# Fitting a minibinder to a bS18 acetyltransferase

The surface covered here combines an acidic helix, exposed strands and loops rich in aromatic side chains. It belongs to the [ribosomal protein bS18]-alanine N-acetyltransferase of Gemmatimonadota. Our 82-residue binder meets it with its first and third helices and its C-terminal tail. All structures and binding effects are computed, not measured, and may be mistaken.

Target: MRLAKPSDISAVHAIEQEVFADPWSTQDFRDCLASDAIFLVVESVEQVAGYVVAIDAADEGEILNLAVAPQSRRHGLGHTLVRRVLEALTGRGARAIYLEVRESNAPARRLYATHGFREVGRRQQYYRRPVEDAIVLRLDA

Starting binder: QNFEELKKEFEELVERFYERFKERFEDDPEQYNERLKELEEIVSAAEEELSKVEDEEEKEREAKRYIKYLSIFFLKHIMPQQ

Modelled complex:
């Protein structure tokens, strides 16, 4: 696990496009690198295999994006990304950490539940491409 | 960094945010208008609250807080959370 760098963006974006129906752009990832956001990558065999992006304000954190390349999924990398981003957020003073996921994303919801996230709300039609509710999850750190 | 430098940083971020809204929501005018309205509310609130602060150190702290909030809003809302 390491901080993302500009040369990672094309690999990160390739995973993003493979995993998500409404993917972020390369510019979106560049904007995260130019900010105070937490942007971590995990490598497998010298290639980017997953990433996580998070932000914090005051004593709250928010995970904005987390993905693992489909060919790398069965090796616990999702759990590694969650543990490391939670360490980074709590190291910055976050005491409550939030995220949203598509209602239909059962694997992500199980991943986060394993780490102690609980459902605290829903946002109707938050996702637009395609339209779907978001489930809001919270962890008390 | 003094207040004038922070004010320019805030203004540049707002302009960048308008440009990114155009790029991101090019084919979705309803989302464009919704996000633009939210951005304008943040900008208006920042301008109003900063105009009330007379102490220079407090004004600088508040400006940094609004820059952080604007950055969070930008990252949180310009892209769907994945």
């Amino acid at each position: 696990m390491r901080l993302a760098k500009p040369s990672d963006i094309s690999a990160v974006h390739a995973i993003e496009q493979e995993v998500f129906a409404d993917p972020w752009s390369t510019q979106d990832f560049r904007d995260c690198l130019a900010s105070d956001a937490i942007f971590l990558v995990v490598e497998s065999v010298e290639q980017v295999a997953g990433y996580v992006v998070a932000i914090d304000a005051a004593d709250e954190g928010e995970i904005l994006n987390l993905a693992v390349a489909p060919q790398s999924r069965r090796h616990g990398l999702g759990h590694t990304l969650v543990r490391r981003v939670l360490e980074a957020l709590t190291g910055r003073g976050a005491r409550a950490i939030y995220l949203e996921v598509r209602e239909s994303n059962a694997p992500a919801r199980r991943l986060y539940a394993t780490h102690g996230f609980r459902e605290v709300g829903r946002r109707q039609q938050y996702y637009r491409r395609p339209v779907e509710d978001a489930i809001v999850l919270r962890l008390d750190a | 960094q003094n207040f004038e430098e922070l004010k320019k940083e805030f203004e540049e971020l707002v302009e960048r945010f308008y440009e990114r809204f155009k790029e991101r929501f090019e084919d979705d005018p309803e989302q464009y208008n919704e996000r633009l309205k939210e951005l304008e509310e943040i900008v208006s609130a920042a301008e109003e609250e900063l105009s009330k602060v007379e102490d220079e150190e407090e004004k600088e702290r508040e400006a940094k807080r609004y820059i952080k909030y604007l950055s969070i809003f930008f990252l949180k809302h310009i892209m769907p959370q994945q």

Every mutation is in the binder, and each mutant is built on and compared with the incumbent, the best design so far.

## 1. D28E/Q82E

Problem: What does D28E/Q82E do in a loop and at the tail's tip?

Solution: It is predicted to weaken binding, and no reliable pose emerges. Binder Asp28 has no lasting contact, but Gln82 hydrogen-bonds to the target's Glu16 and Asp22 backbone. A negative charge there may be repelled, though neither mutation is tested alone.

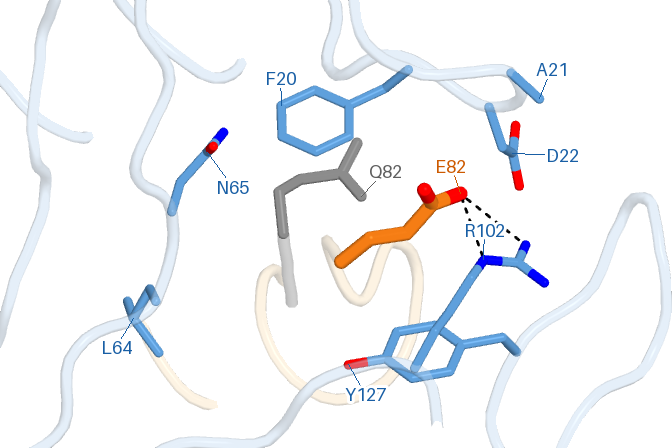
Q82E near target Phe20, Asp22 and Asn65, with the old side chain gray, the new orange and the target blue. Each close-up shows one of several predicted models, with close polar atoms joined by dashes; the discussion ignores those that don't recur across predictions.

## 2. Q81K

Problem: How does the tail take Q81K?

Solution: The mutant is predicted to bind more tightly and becomes the incumbent. Gln81 hydrogen-bonds to the target's Glu62 and Glu100, whereas lysine rests against target Tyr126 and Tyr127. A positive charge plausibly suits the nearby acids, but this model shows no salt bridge to them.

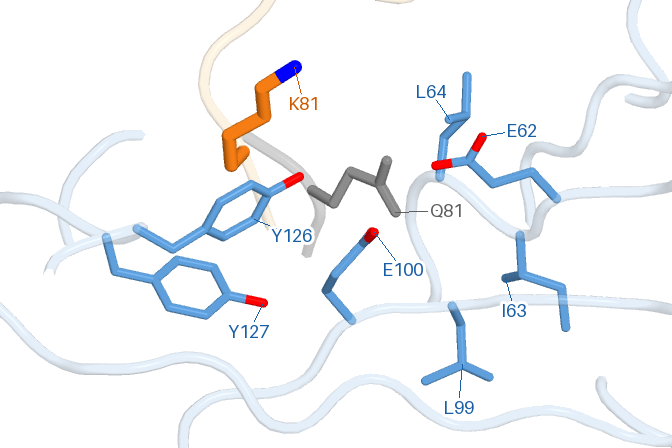
Q81K among target Glu62, Glu100, Tyr126 and Tyr127.

## 3. S71L/Q82H

Problem: What comes of S71L/Q82H, in helix 3 and the tail?

Solution: The pair is predicted to be beneficial and is carried forward. Where serine makes no lasting contact, Leu71 covers the target's Asp31, Ala34 and Ser35. His82 keeps glutamine's hydrogen bond to target Glu16 and its contacts with Phe20, Trp24 and Asn65. The added nonpolar surface may help, but the credit cannot be divided.

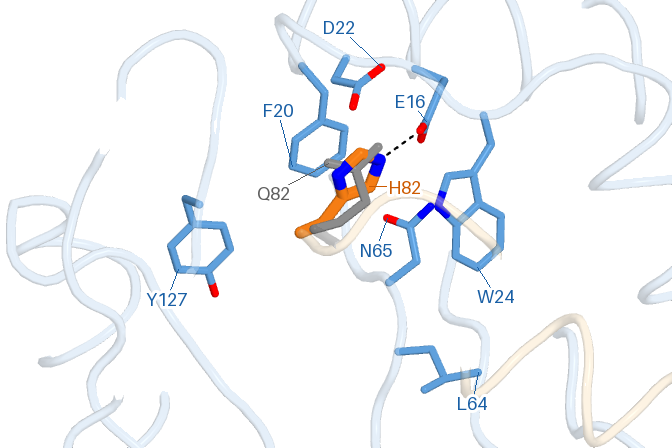
Q82H beside target Glu16, Phe20, Trp24 and Asn65.

## 4. L71F

Problem: How does an aromatic ring fare in helix 3, with L71F?

Solution: It ranks worse, so leucine stays. Phenylalanine still meets the target's Asp31 and Ser35 but loses Ala34. A branched side chain probably fits this patch better than a broad, flat ring.

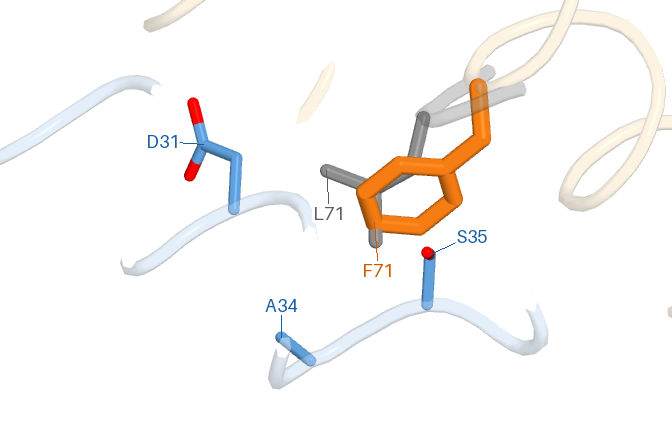
L71F against target Asp31, Ala34 and Ser35.

## 5. Y18K/I72T/M79P

Problem: What follows from Y18K/I72T/M79P, spanning helix 1, helix 3 and the tail?

Solution: This mutant is predicted to bind far more tightly and takes over as incumbent. Binder position 18 stays off the interface, Thr72 still touches target Ile55, and Pro79 inherits methionine's contacts with target Trp24 and Asp28. Further along, the binder's Lys81 gains salt bridges to target Glu62 and Glu100. Proline restricts the backbone and may help position the tail, although any of the three could contribute.

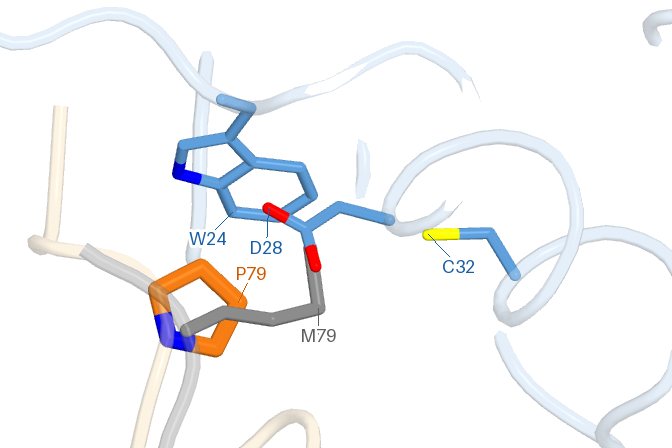
M79P next to target Trp24 and Asp28.

## 6. L71Q/K81H

Problem: Where does L71Q/K81H leave the design?

Solution: It ranks far worse. Gln71 only grazes the target's Ser35, giving up leucine's wider coverage. His81 leaves lysine's acidic partners for target Glu16, Phe20 and Asn65, the site the binder's His82 occupies in the incumbent. Both the lost packing and the displaced tail could matter.

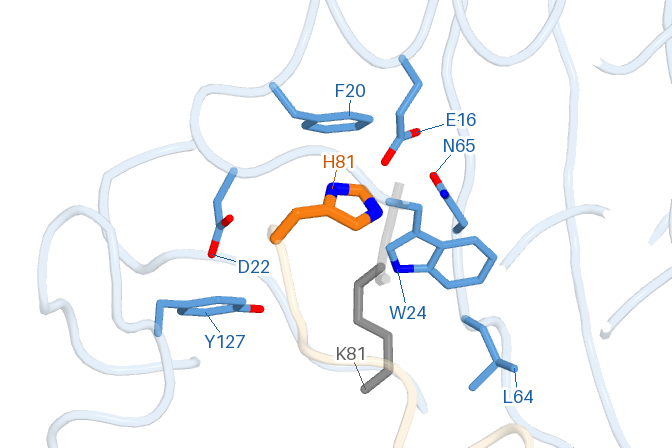
K81H, with the old binder laid onto the new pose, near target Glu16, Phe20, Trp24 and Asn65.

## 7. R65Q/K76R

Problem: Does R65Q/K76R, both in helix 3, change the ranking?

Solution: The pair is predicted to be neutral and is not kept. Binder position 65 has no lasting contact either way. Arg76 lies against target Ile55, as lysine does, but lacks its salt bridge to Glu62.

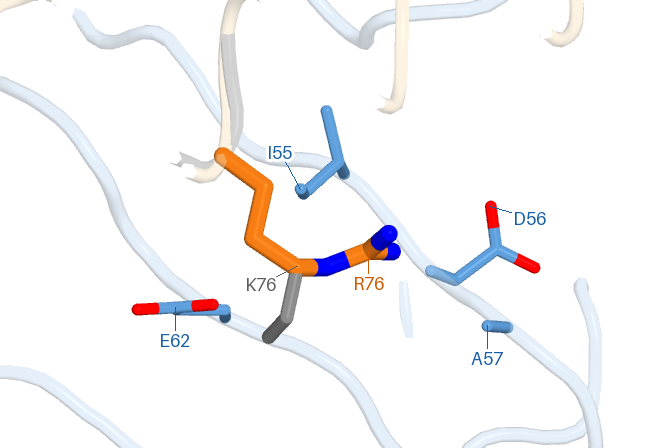
K76R near target Ile55 and Glu62.

## 8. P80F

Problem: What happens with P80F in the tail?

Solution: Predicted binding hardly changes, and proline stays. Phenylalanine keeps the backbone hydrogen bond to target Trp24, trading packing there for Tyr126, Tyr127 and Arg128. Meanwhile, binder Arg24 approaches the like-charged target Arg128. Gains and costs may cancel.

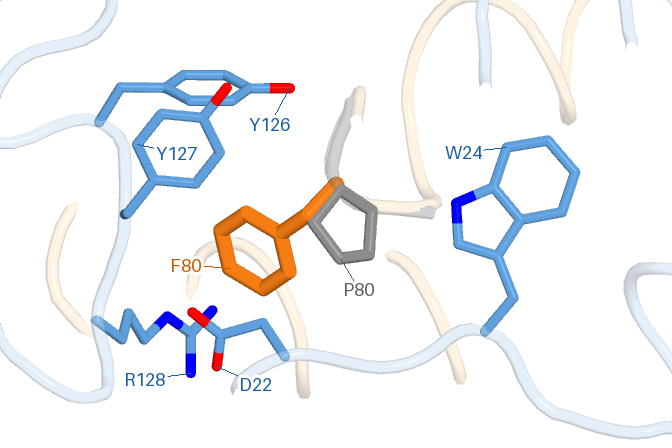
P80F among target Asp22, Trp24, Tyr126, Tyr127 and Arg128.

## 9. R61E/K76R

Problem: What is the effect of R61E/K76R, which includes a charge reversal in helix 3?

Solution: It ranks level with the incumbent. Binder position 61 stays clear of the target, and Arg76 preserves lysine's contacts with target Ile55 and Glu62.

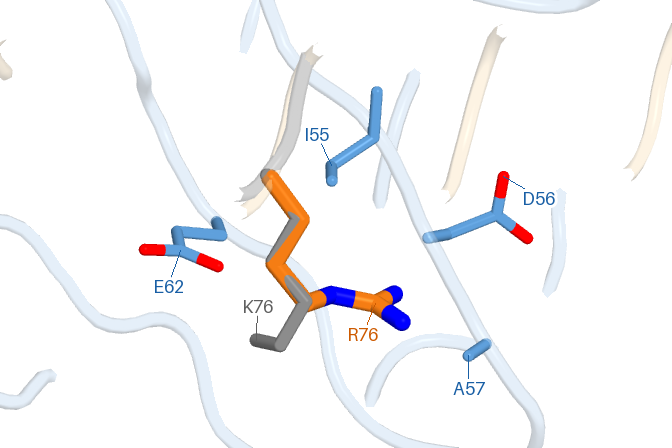
K76R beside target Ile55, Ala57 and Glu62.

## 10. E56R/K76R

Problem: And E56R/K76R, with the opposite reversal in that helix?

Solution: No real change in binding is predicted. Binder position 56 finds no partner with either charge. Arg76 keeps target Ile55 and drops the Glu62 salt bridge, while binder Lys81 adds packing against that glutamate.

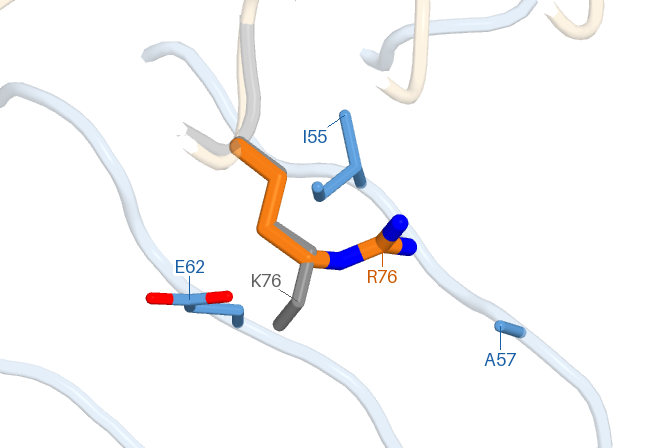
K76R with target Ile55, Ala57 and Glu62.

## 11. K76R

Problem: What does K76R do alone?

Solution: It is predicted to be neutral, so lysine remains. Both side chains offer the target's Ile55 a long aliphatic stem and its Glu62 a positive tip, which probably makes them interchangeable.

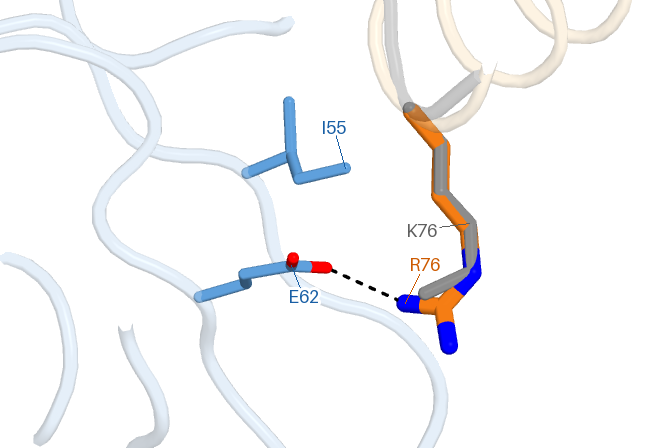
K76R alongside target Ile55 and Glu62.

## 12. E49D/R65Q/K76R

Problem: How does E49D/R65Q/K76R, across helices 2 and 3, compare?

Solution: The ranking is essentially unchanged. Binder position 49 stays off the interface, and Gln65 merely brushes target Asp36. Arg76 again keeps target Ile55 without bridging to Glu62, suggesting that this bridge is dispensable.

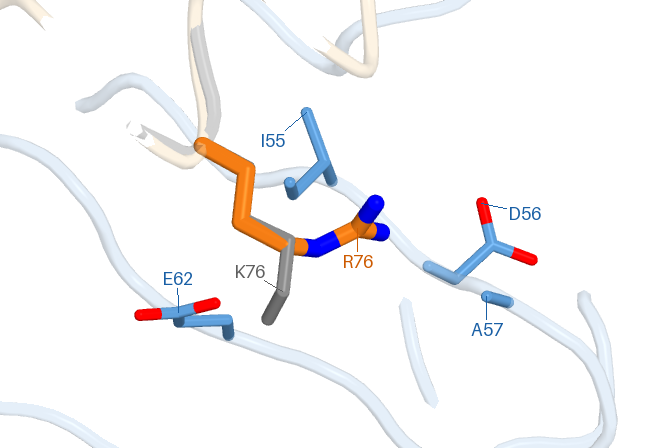
K76R near target Ile55, Asp56 and Glu62.

## 13. R20L/R24K/K81L

Problem: What results from R20L/R24K/K81L, in helix 1 and the tail?

Solution: The combination is expected to hurt binding. Leu20 loses arginine's salt bridge to target Asp28, and Lys24 loses a faint touch on target Tyr126. Leu81 reaches the target's Tyr126 and Tyr127 but cannot pair with Glu62 or Glu100. The pose shifts, and binder Arg16 lets go of target Asp31. Removing positive charges from an acidic interface is a likely cause.

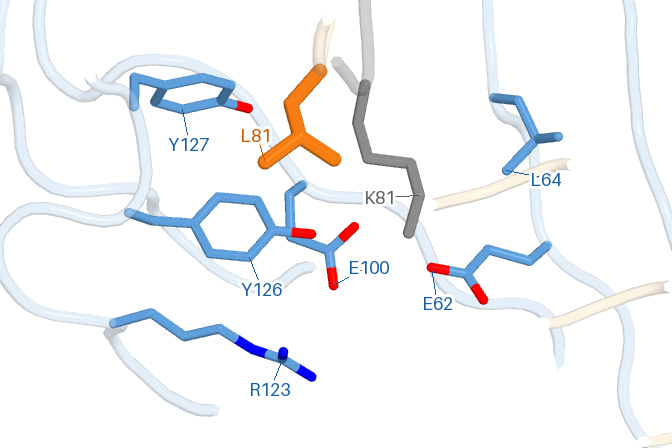
K81L among target Glu62, Glu100, Tyr126 and Tyr127.

## 14. P79M

Problem: What if P79M restores the tail's original methionine?

Solution: The mutant is predicted to bind more weakly, so proline is retained. Both residues touch the target's Trp24 and Asp28, though binder Leu75 now loses target Asp31. This isolates a benefit from proline, plausibly through backbone shape and stiffness.

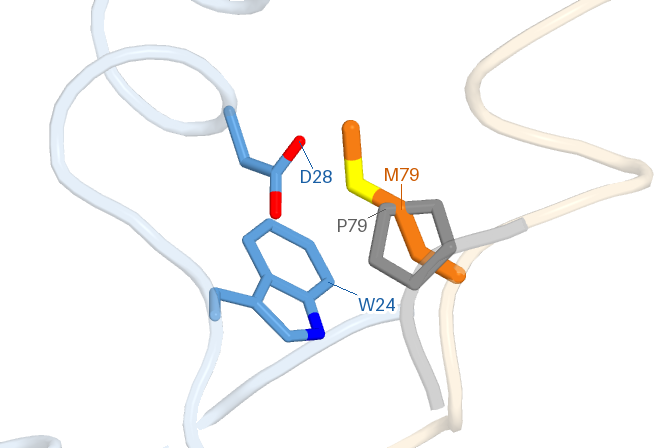
P79M against target Trp24 and Asp28.

## 15. R20K/K52A

Problem: How does R20K/K52A play out in helices 1 and 2?

Solution: It ranks about the same and is set aside. Lys20 gives up the salt bridge to target Asp28, and binder position 52 is uninvolved before and after. That bridge seems expendable, at least while the positive charge remains.

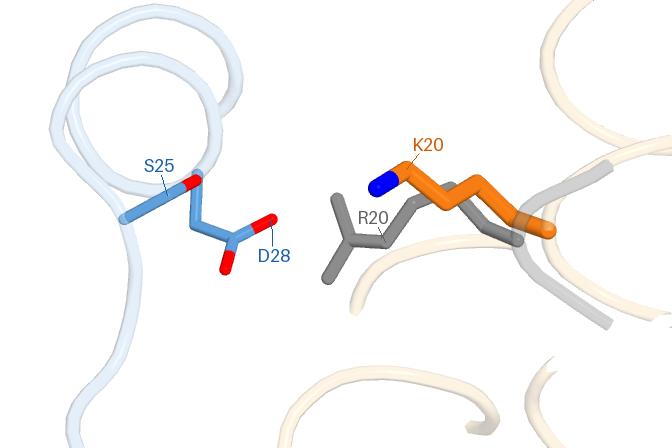
R20K near target Ser25 and Asp28.

## 16. Q31L/K76R

Problem: What about Q31L/K76R, in helices 2 and 3?

Solution: The predicted effect is neutral. Neither glutamine nor leucine at binder position 31 engages the target, and Arg76 holds target Ile55 without the Glu62 bridge.

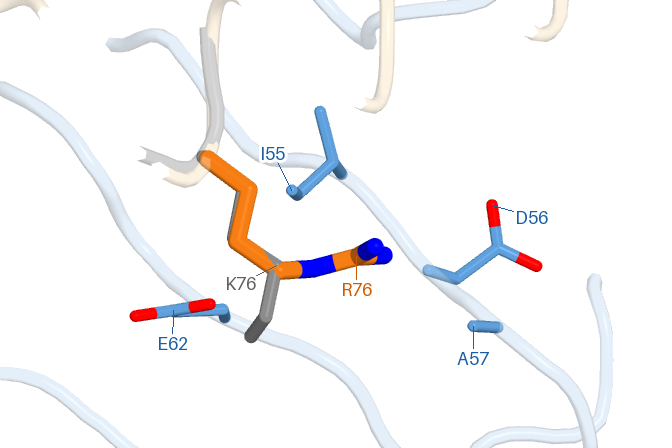
K76R by target Ile55, Ala57 and Glu62.

## 17. E41A

Problem: Does E41A, removing a charge from helix 2, matter?

Solution: It is expected neither to help nor to hurt, and the incumbent stands. Neither side chain makes lasting contact with the target.

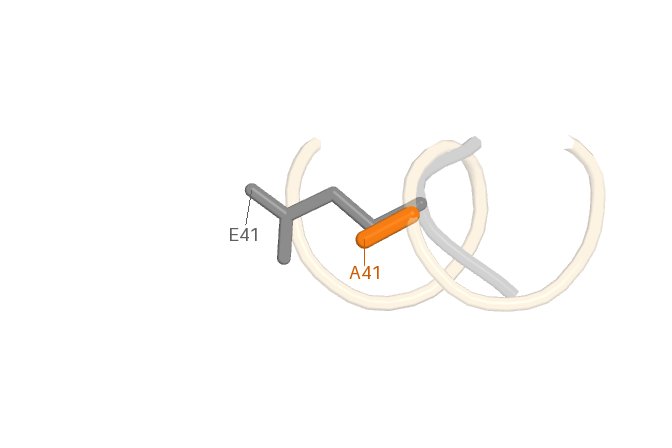
E41A, with no target residue close enough to draw.

## 18. R16S/L75M

Problem: How does R16S/L75M fare in helices 1 and 3?

Solution: It is predicted to weaken binding greatly. Ser16 loses arginine's packing against target Gln27 and its salt bridge to Asp31, although binder Arg20 picks up that acid. Met75 keeps leucine's contacts with target Asp31 and Cys32. The arginine's loss is the likelier cause, but methionine may share the blame.

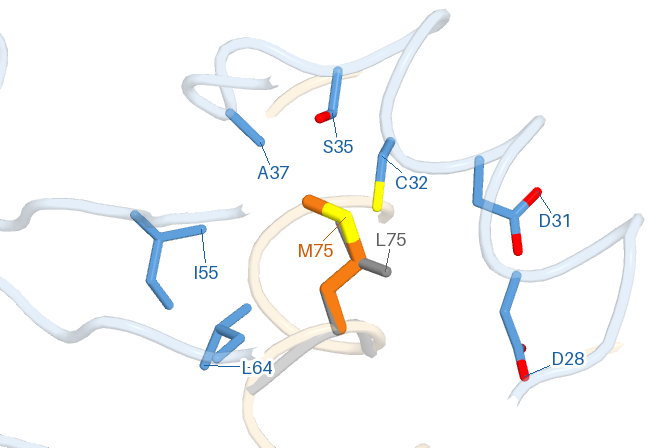
L75M near target Asp31, Cys32 and Leu64.

## What this target wants

The best design is mutant 5, carrying Y18K/S71L/I72T/M79P/Q81K/Q82H. It ranks far better than the start, with a confidently predicted interface.

Final binder: QNFEELKKEFEELVERFKERFKERFEDDPEQYNERLKELEEIVSAAEEELSKVEDEEEKEREAKRYIKYLLTFFLKHIPPKH

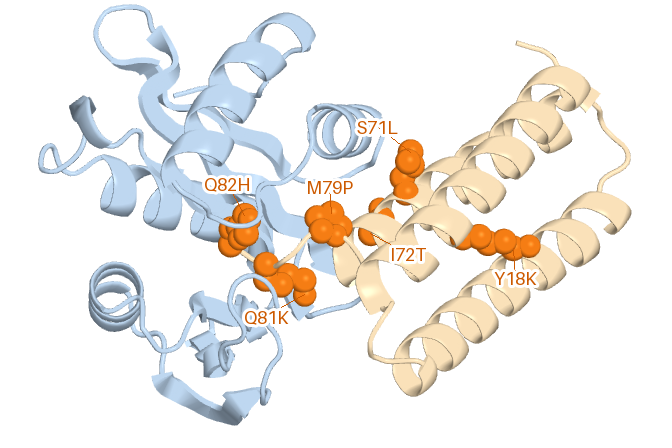
The final complex, with the target pale blue, the binder pale orange and side chains that differ from the start as orange spheres.

The predictions favor positive charges facing the target's acids, especially binder Arg16 at Asp31 and Lys81 at Glu62 and Glu100. Binder positions 20 and 76 accept lysine or arginine. Along helix 3, the favored design lays Leu71 and Leu75 across the target's Asp31 region, with Thr72 against target Ile55.

In the tail, the predictions prefer proline at 79, against target Trp24, and tolerate proline or phenylalanine at 80. The final His82 hydrogen-bonds to target Glu16 and rests against Phe20.

They argue against phenylalanine at binder position 71 and methionine at 79. Evidence from combined mutations also warns against glutamine at 71, glutamate at 82 and removing the charge at 16 or 81. The changes tried in helix 2, away from the interface, offer no predicted gain.